# Antibody recognition of a CSD domain-containing protein

The target is a CSD domain-containing protein: MMEGTVKWFNIKKGYGFITGDDGEDYFVHYTAIKDQAFVHDNDRVSFDTAQTERGKQAQNVVPLGD

Starting antibody Fv, numbered sequentially along each chain: VH: EVQLQQSGPELVKPGASVKMSCKASGYTVTDLSTHWNKQSHGKSLEWIGYILLNNGKAGYNHKFKGKATLTVDKSSSTAYMDVRTLTSEDSAVYYCGRVDEFGMSYWGQGTTLTVSS VL: DVLMTQTPLSLPVSLGDQASISCRSSQTLSSSESKQLIEWYLQKPGQSPKLLIYKASERASGVPDRFSGSGSGTDFTLKISRVEAEDLGVYYCFQDGNDQSTFGGGTKLEIK

Modelled complex:
């Protein structure tokens, strides 16, 4: 379980990237976000990390509230 | 390779509605959102809106809100667009595109809609 | 809403010429965000549009290196270093914004 900040998210494409607190970028698809909610640039999130052939991905992404 | 097959041409009378389809086939490695675009004869492309395959959430160009309605059937990988209250201004070729991380990388062949008395 | 203004509307060329097509947005886009928001498409006569450039400057798969995109902020340019017959058609810039997306009005690349 890691925390990070949404680097950018394109709602119409349904994906973006999260910069983890480890300094690495993680790909996020909207289907990996809790309730398939959208996130916005600079939102704080928690997520699980995964390594795939295409690179690092975020899974089980949960927006961190106020 | 992903291929998009759109439904055939439509000749309809003013005041009617039409529902056109865009079916994806072939291999795909990611879920792709569907965007719809209008092109009147000899005119530029206009973006109509988008719909996400997995949850059916849609967004619309303000010009087409209330005119077009987007839906999906996830199990068949088919997107639909319903255009209502047709007038001659709606005569156009309508394109679907499937969007990946690069953009509208896959386009259908277009559906020609002719609204005529 | 963002308006995308393309110039010229028509660009007559001879084969082998360099071509340059401009696209200007009505609102400033951040340099990082603007590169992620701008795409270029080519529609050849009788065909569906095809993606050429994404993120303002990245060529899509199979696009020859004679095509190059550049720009940031409000001003974006597509250049073709040596026009070939297969390049003829209408070029569109496309802004992929958060809620609204917009095509430019198109630039027809045609033989003199």
């Amino acid at each position: 379980m890691m925390e990070g900040t949404v680097k950018w998210f394109n709602i119409k494409k349904g994906y973006g990237f999260i910069t983890g607190d480890d300094g690495e970028d993680y790909f996020v698809h909207y289907t990996a976000i809790k309730d398939q909610a959208f996130v916005h640039d600079n939102d704080r999130v928690s997520f699980d990390t995964a390594q795939t052939e295409r690179g690092k991905q975020a899974q089980n992404v949960v927006p961190l509230g106020d | 390779e992903v291929q998009l097959q759109q439904s055939g041409p439509e000749l309809v009378k003013p005041g009617a509605s039409v529902k056109m389809s865009c079916k994806a086939s072939g291999y795909t490695v990611t879920d792709l959102s569907t965007h719809w675009n209008k092109q009147s004869h000899g005119k530029s492309l206009e973006w109509i809106g988008y719909i996400l395959l997995n949850n059916g959430k849609a967004g619309y160009n303000h010009k087409f809100k209330g005119k077009a309605t987007l839906t999906v059937d996830k199990s068949s990988s088919t997107a639909y667009m319903d255009v209502r209250t047709l007038t001659s201004e709606d005569s156009a070729v309508y394109y679907c595109g499937r969007v990946d991380e690069f953009g509208m990388s896959y386009w259908g062949q277009g559906t020609t809609l002719t609204v005529s008395s | 809403d963002v308006l995308m203004t393309q110039t010229p509307l028509s660009l007559p060329v001879s084969l082998g010429d360099q071509a340059s097509i401009s696209c200007r947005s009505s609102q400033t886009l951040s340099s990082s965000e603007s590169k992620q928001l701008i795409e270029w498409y080519l529609q050849k006569p009788g065909q569906s549009p095809k993606l050429l450039i994404y993120k303002a400057s990245e060529r899509a798969s199979g696009v020859p290196d004679r095509f190059s995109g550049s720009g940031s902020g409000t001003d974006f340019t597509l250049k073709i270093s040596r026009v070939e017959a297969e390049d003829l058609g209408v070029y569109y810039c496309f802004q992929d914004g958060n809620d609204q997306s917009t095509f430019g009005g198109g630039t027809k690349l045609e033989i003199k």

All structures here are computer models, and the binding effects are predicted from them rather than measured.

## CDR-H1 and the third loops

The first mutant, H:T30I, is predicted to bind about as well as the starting design, which serves as the reference (H: and L: mark the antibody's heavy and light chains; target residues have no prefix). H:Thr30 in CDR-H1 makes no lasting contact, whereas isoleucine reaches Phe27 and His29. An aliphatic side chain suits these rings, but the added contact brings no evident benefit, and threonine stays.

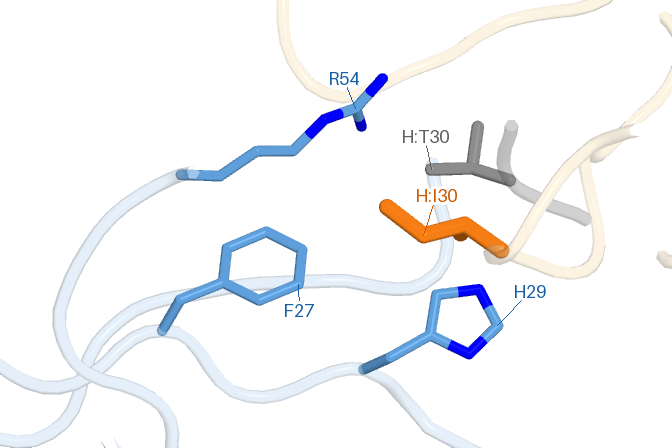
H:T30I near Phe27, His29 and Arg54, with the old side chain gray, the new one orange and target residues blue. Each close-up shows one of several predicted models, with close polar atoms joined by dashes; the text goes by what most predictions agree on, which may be fewer bonds.

The double mutant H:M104E/L:N98S is predicted to bind more tightly. Position H:104 in CDR-H3 has no persistent contact before or after, and L:98 in CDR-L3 only grazes Lys12 in either form. The differences lie elsewhere: H:Phe102 meets Arg54, L:Ser32 hydrogen-bonds to Asp41 and the Lys7 backbone, and H:Val99 leaves Lys13. The effect may be indirect and cannot be assigned to either change alone. Both enter the reference.

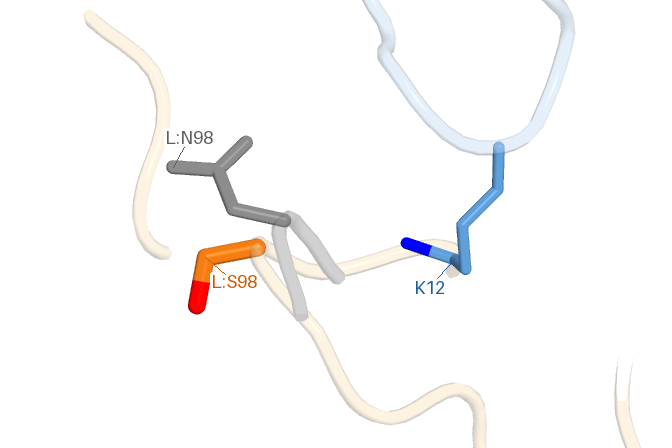
L:N98S beside Lys12.

## The light-chain loops at Lys7 and Lys12

L:S32N brings a further predicted gain and is carried forward. Like serine, asparagine at this CDR-L1 position bonds to the Lys7 backbone and, through its own main chain, to Asp41. It gives up serine's side-chain bond to Asp41 but rests against that residue and adds a hydrogen bond to Asn42, while L:Asp96 loses some contact with Lys13. The longer amide, both donor and acceptor, probably spans this polar patch more effectively.

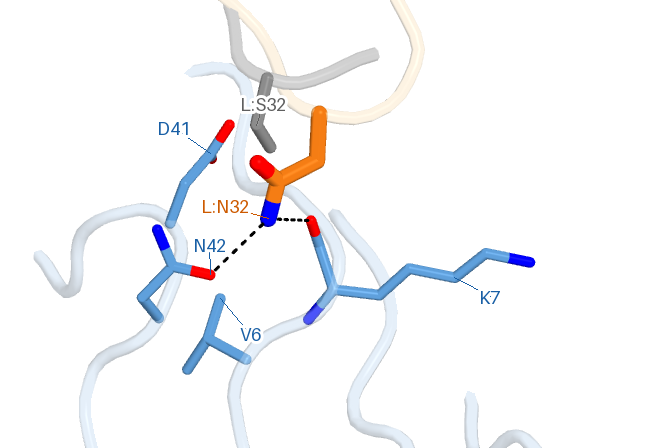
L:S32N among Val6, Lys7, Asp41 and Asn42.

The calculation disfavors L:N32P/L:E33G. Proline retains none of the contacts of L:Asn32. Glycine loses the salt bridge from L:Glu33 to Lys7 and only brushes Trp8, against which the glutamate lay. The bond from L:Gln36 to Asn10 also disappears. Stripping polar groups from the loop is a plausible cause, though the two changes cannot be weighed separately, and neither is kept.

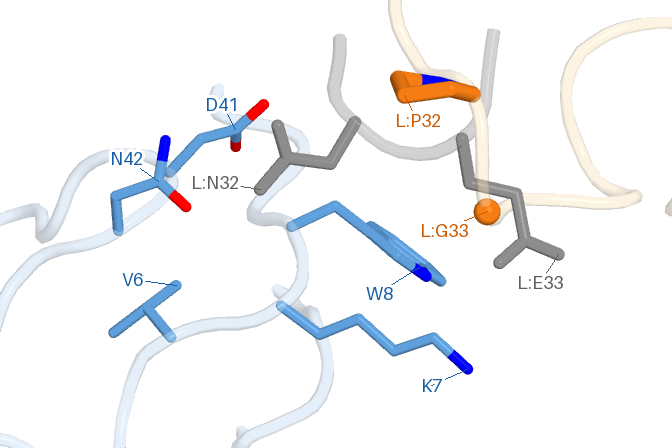
L:N32P/L:E33G near Lys7, Trp8, Asp41 and Asn42.

L:S98P is a much poorer predicted binder, so serine remains. Both residues make only marginal contact with Lys12, and the loss of a bond between H:Asn55 and Gln36 hardly accounts for so large an effect. Proline restricts the backbone and has no amide hydrogen, so it may distort CDR-L3 in a way that serine and asparagine do not.

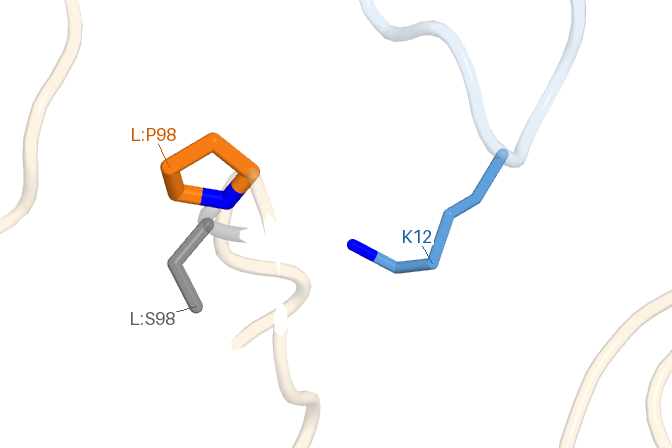
L:S98P next to Lys12.

## CDR-H1 and CDR-L1

H:T34A is predicted to bind far more tightly and becomes the reference. Neither threonine nor alanine holds a contact with the target. Nearby, however, H:Leu32 now settles against Tyr15 and His29 and forms a main-chain hydrogen bond to Tyr30. Backbone-mediated bonds are lost between H:Asp31 and His29, H:Ser33 and Lys12, and L:Asn32 and Asp41. Removing a branched side chain apparently lets CDR-H1 shift and present its leucine to the aromatic surface.

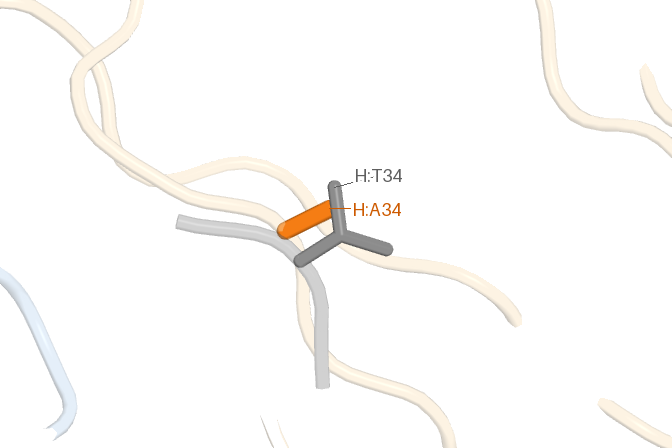
H:T34A, with no target residue close enough to be drawn.

With L:N32Y, the Fv is predicted to bind more weakly. In the current reference, asparagine bonds to the Lys7 backbone and Asp41; tyrosine instead lies against Lys7 and Trp8. L:Gln36 gains contact with Trp8, but L:Lys35 loses its hold on Trp8, Phe9 and Asp41. The site seems to prefer a compact hydrogen-bonding group to a bulky ring, and asparagine is retained.

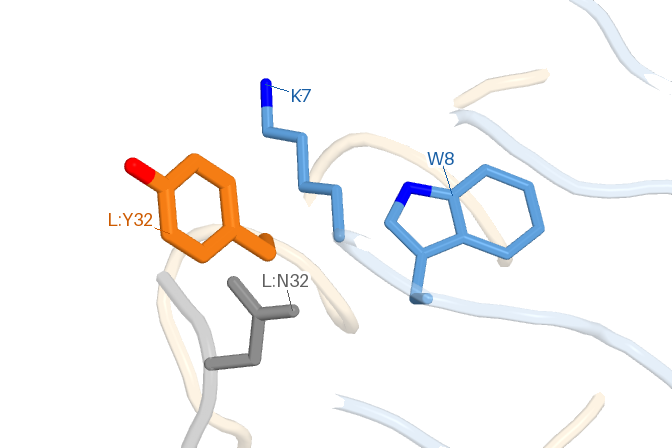
L:N32Y near Lys7 and Trp8, with the old binder laid onto the new pose.

The charge reversal L:K35E leaves predicted binding essentially unchanged and is not adopted. Lysine lies against Trp8, bonds to the Phe9 backbone and pairs with Asp41, whereas glutamate has no stable contact. Elsewhere, H:Ser33 regains the Lys12 backbone and L:Asn32 rearranges against Asp41, while H:Val99 leaves Tyr15 and H:Glu104 loses a salt bridge it has formed with Arg54. Either these shifts compensate or the lysine contributes less than its contacts suggest.

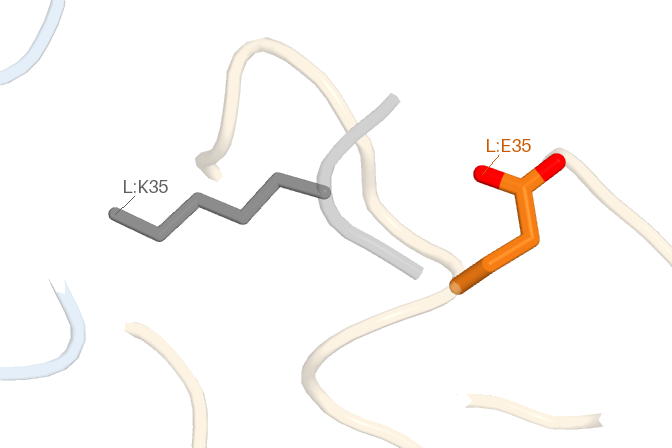
L:K35E with the old binder laid onto the new pose and no target residue near enough to draw.

## Around Tyr30, Tyr15 and the Lys12–Lys13 pair

H:L52H/L:F94Y gives a predicted loss and is set aside. In CDR-H2, histidine preserves leucine's contact with Tyr30, reaches Phe38 and bonds to the Ile11 backbone. Position L:94 stays at the fringe of Lys13 with either ring, and L:Asp96 adds contact with that lysine. However, H:Leu32 leaves Tyr15 and His29, and H:Leu53 loses its main-chain bond to Tyr30. These losses may outweigh the additions, but neither change can be singled out.

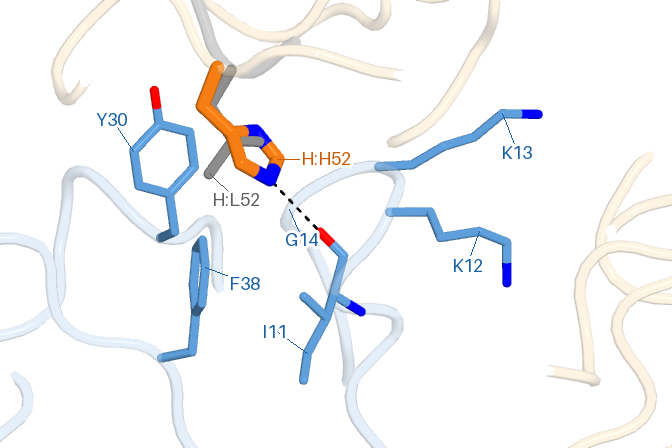
H:L52H near Ile11, Lys12, Tyr30 and Phe38.

Binding is also predicted to be weaker for H:G103P, and the reference stands. Glycine in CDR-H3 only skims Tyr15 and Phe27, while proline sits against both. Proline often pairs well with aromatic rings, but here H:Leu32 loses Tyr15, and the bonds from L:Asn32 to Asp41 and L:Lys35 to the Phe9 backbone vanish. The ring may crowd the leucine or impose a less suitable loop shape.

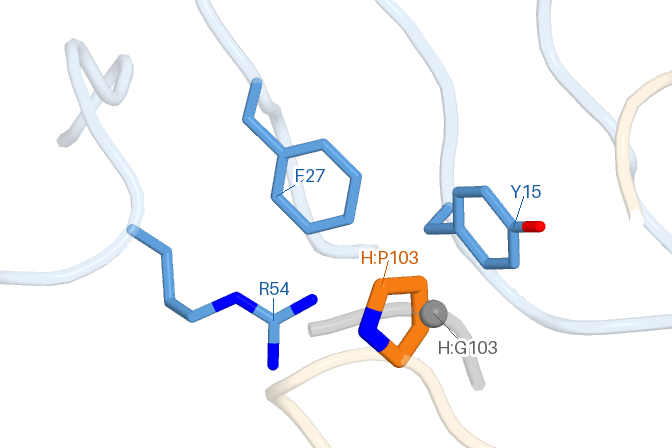
H:G103P beside Tyr15, Phe27 and Arg54.

H:Y50N/H:V99T is strongly disfavored by the calculation and is dropped. H:Tyr50 in CDR-H2 rests against Lys12; asparagine keeps contact and adds a bond to that residue's backbone. Threonine at H:99 touches Lys13 and Tyr15, just as valine does. A main-chain bond to Lys12 passes from L:Asp96 to L:Gly97, and CDR-L1 loses bonds to Asp41 and Phe9. Both changes reduce nonpolar surface beside the lysines' hydrocarbon stems, a possible cost that cannot be apportioned between them.

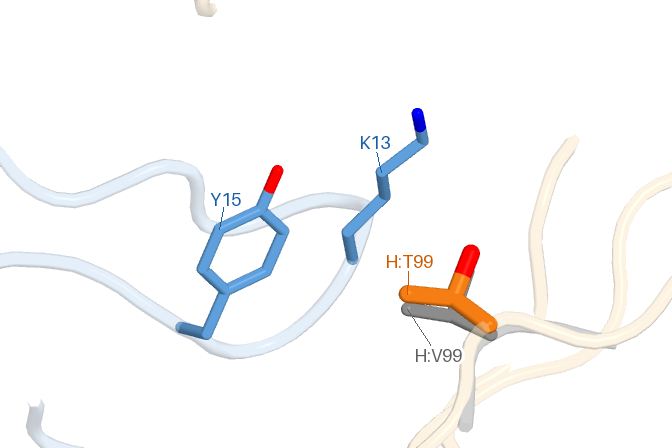
H:V99T against Lys13 and Tyr15.

Shortening an acid in CDR-L1, L:E39D, yields a poorer predicted binder, so glutamate stays. Both side chains form a salt bridge with Lys13. H:Ser33 gains a bond to the Lys12 backbone and L:Lys35 leans against Asp41, but the links from H:Glu104 to Arg54, L:Asn32 to Asp41 and L:Lys35 to Phe9 are lost. Aspartate is shorter by a methylene and may hold its partner only at the cost of fit elsewhere.

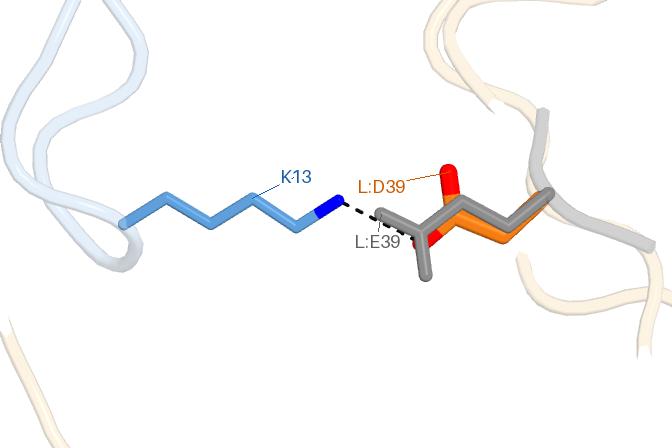
L:E39D facing Lys13.

H:S33A causes a large predicted loss and is rejected. Serine lies against Lys13 and hydrogen-bonds to its backbone, whereas alanine merely brushes Lys12. The adjacent H:Leu32 also loses its contacts with Tyr15, His29 and the Tyr30 site. The hydroxyl therefore seems to anchor CDR-H1, holding the leucine in the arrangement that appears with H:T34A.

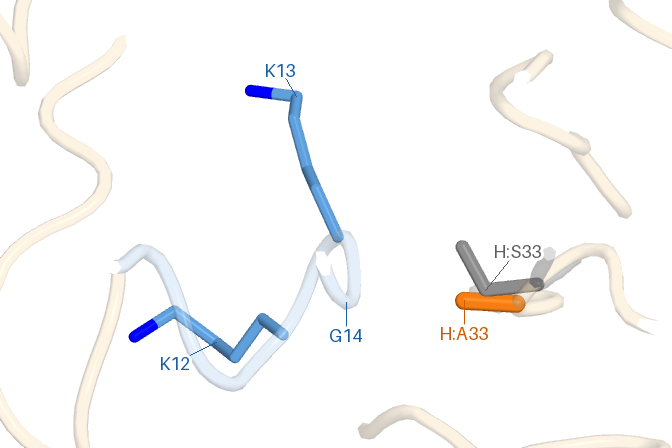
H:S33A near Lys12, Lys13 and Gly14.

## Trp8 and the lysine loop

The mutant L:K35Y is predicted to bind worse and is not taken forward. Tyrosine maintains contact with Trp8 but lacks lysine's bond to the Phe9 backbone and its salt bridge to Asp41. Those losses are an incomplete explanation, since glutamate gives them up with no clear penalty. The rigid ring may fit poorly here, or may prevent the adjustments that accompany glutamate.

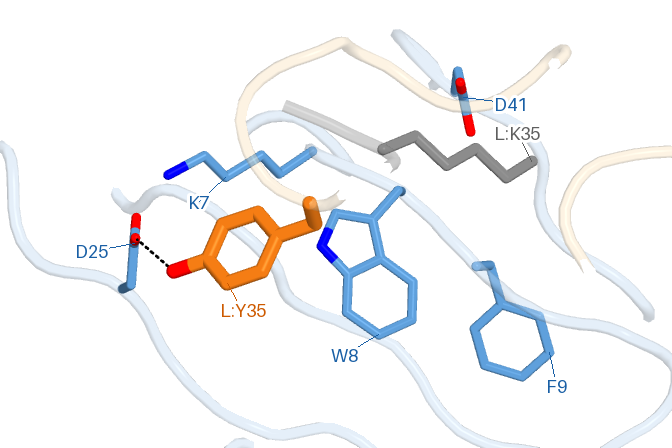
L:K35Y near Trp8, Phe9 and Asp41.

For H:Y50M, the predicted loss is large, and tyrosine is kept. Methionine still contacts Lys12 and L:Glu33 gains Trp8, but H:Asn55 loses Gln36, L:Asn32 loses its bond to Asp41, and L:Lys35 leaves Trp8. Neither asparagine nor methionine offers a flat aromatic face, which suggests that the ring matters beyond simple hydrophobicity, perhaps by bracing Lys12 or through a cation–π interaction.

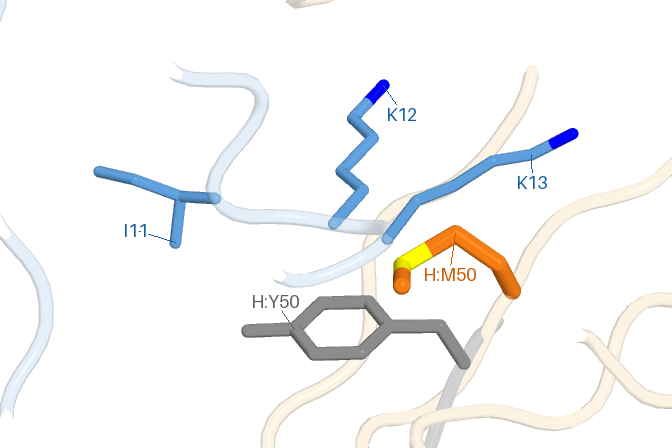
H:Y50M beside Ile11, Lys12 and Lys13.

H:V99P is predicted to bind much more weakly, leaving the reference as it is. Valine touches both Lys13 and Tyr15, while proline keeps only Lys13. New contacts from H:His35 to both lysines and from H:Ser33 to the Lys12 backbone come with lost CDR-L1 bonds to Asp41 and Phe9. Proline may misshape the base of CDR-H3. Threonine retains Tyr15 in another disfavored mutant, but its accompanying change leaves the importance of that contact unsettled.

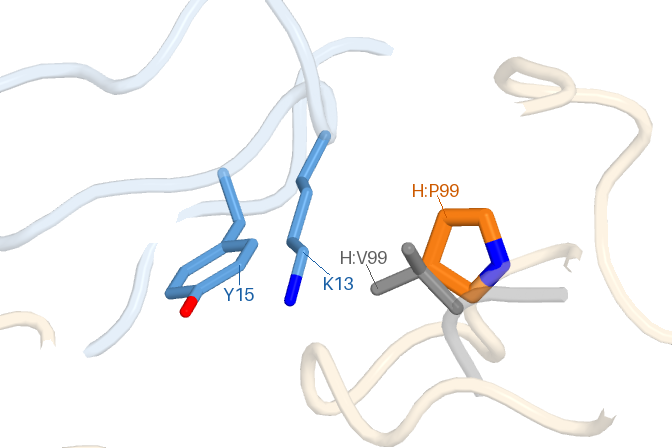
H:V99P near Lys13 and Tyr15.

## The assembled interface

The best design combines H:T34A/H:M104E/L:S32N/L:N98S. It is predicted to bind far better than the starting Fv, and its interface is modelled with confidence.

Its sequence is: VH: EVQLQQSGPELVKPGASVKMSCKASGYTVTDLSAHWNKQSHGKSLEWIGYILLNNGKAGYNHKFKGKATLTVDKSSSTAYMDVRTLTSEDSAVYYCGRVDEFGESYWGQGTTLTVSS VL: DVLMTQTPLSLPVSLGDQASISCRSSQTLSSNESKQLIEWYLQKPGQSPKLLIYKASERASGVPDRFSGSGSGTDFTLKISRVEAEDLGVYYCFQDGSDQSTFGGGTKLEIK

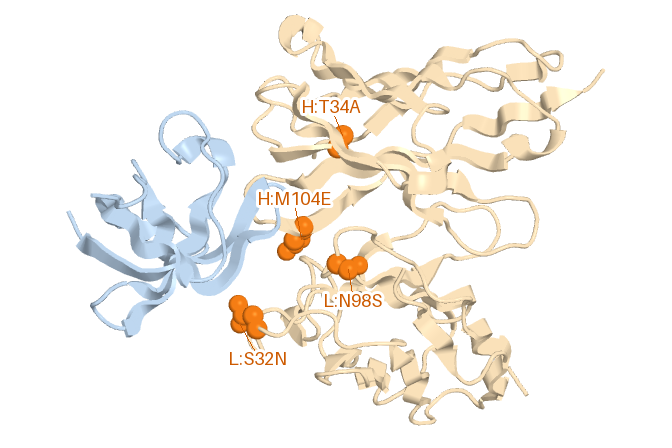
The whole final complex, with the target pale blue, the binder pale orange and side chains that differ from the start as orange spheres.

The predictions favor a binder that surrounds Lys12 and Lys13 with both charge and close packing. L:Asp96 pairs with both lysines, and L:39 reaches Lys13 better as glutamate than as aspartate. H:Trp47 and H:Tyr50 flank Lys12, with the ring at H:50 preferred to methionine. Lys13 is met by H:Val99 and by H:Ser33, whose hydroxyl appears especially valuable.

The surface formed by Tyr15, His29 and Tyr30 takes aliphatic side chains, H:Leu32 and H:Leu52, supported by a small alanine at H:34 and main-chain bonds to Tyr30. Alongside it, H:Asn54 and H:Asn55 bond to Gln36, and H:Phe102 and H:Glu104 engage Arg54. At the edge formed by Lys7 and Asp41, the calculation favors a compact polar residue at L:32, asparagine above serine, while L:35 accepts either lysine or glutamate.

The predictions argue against tyrosine at L:32 or L:35 and against proline at L:98, H:99 or H:103. They also caution against judging a change by its own contacts, since added contact can accompany weaker predicted binding, and a large predicted gain comes from a residue that holds no contact with the target.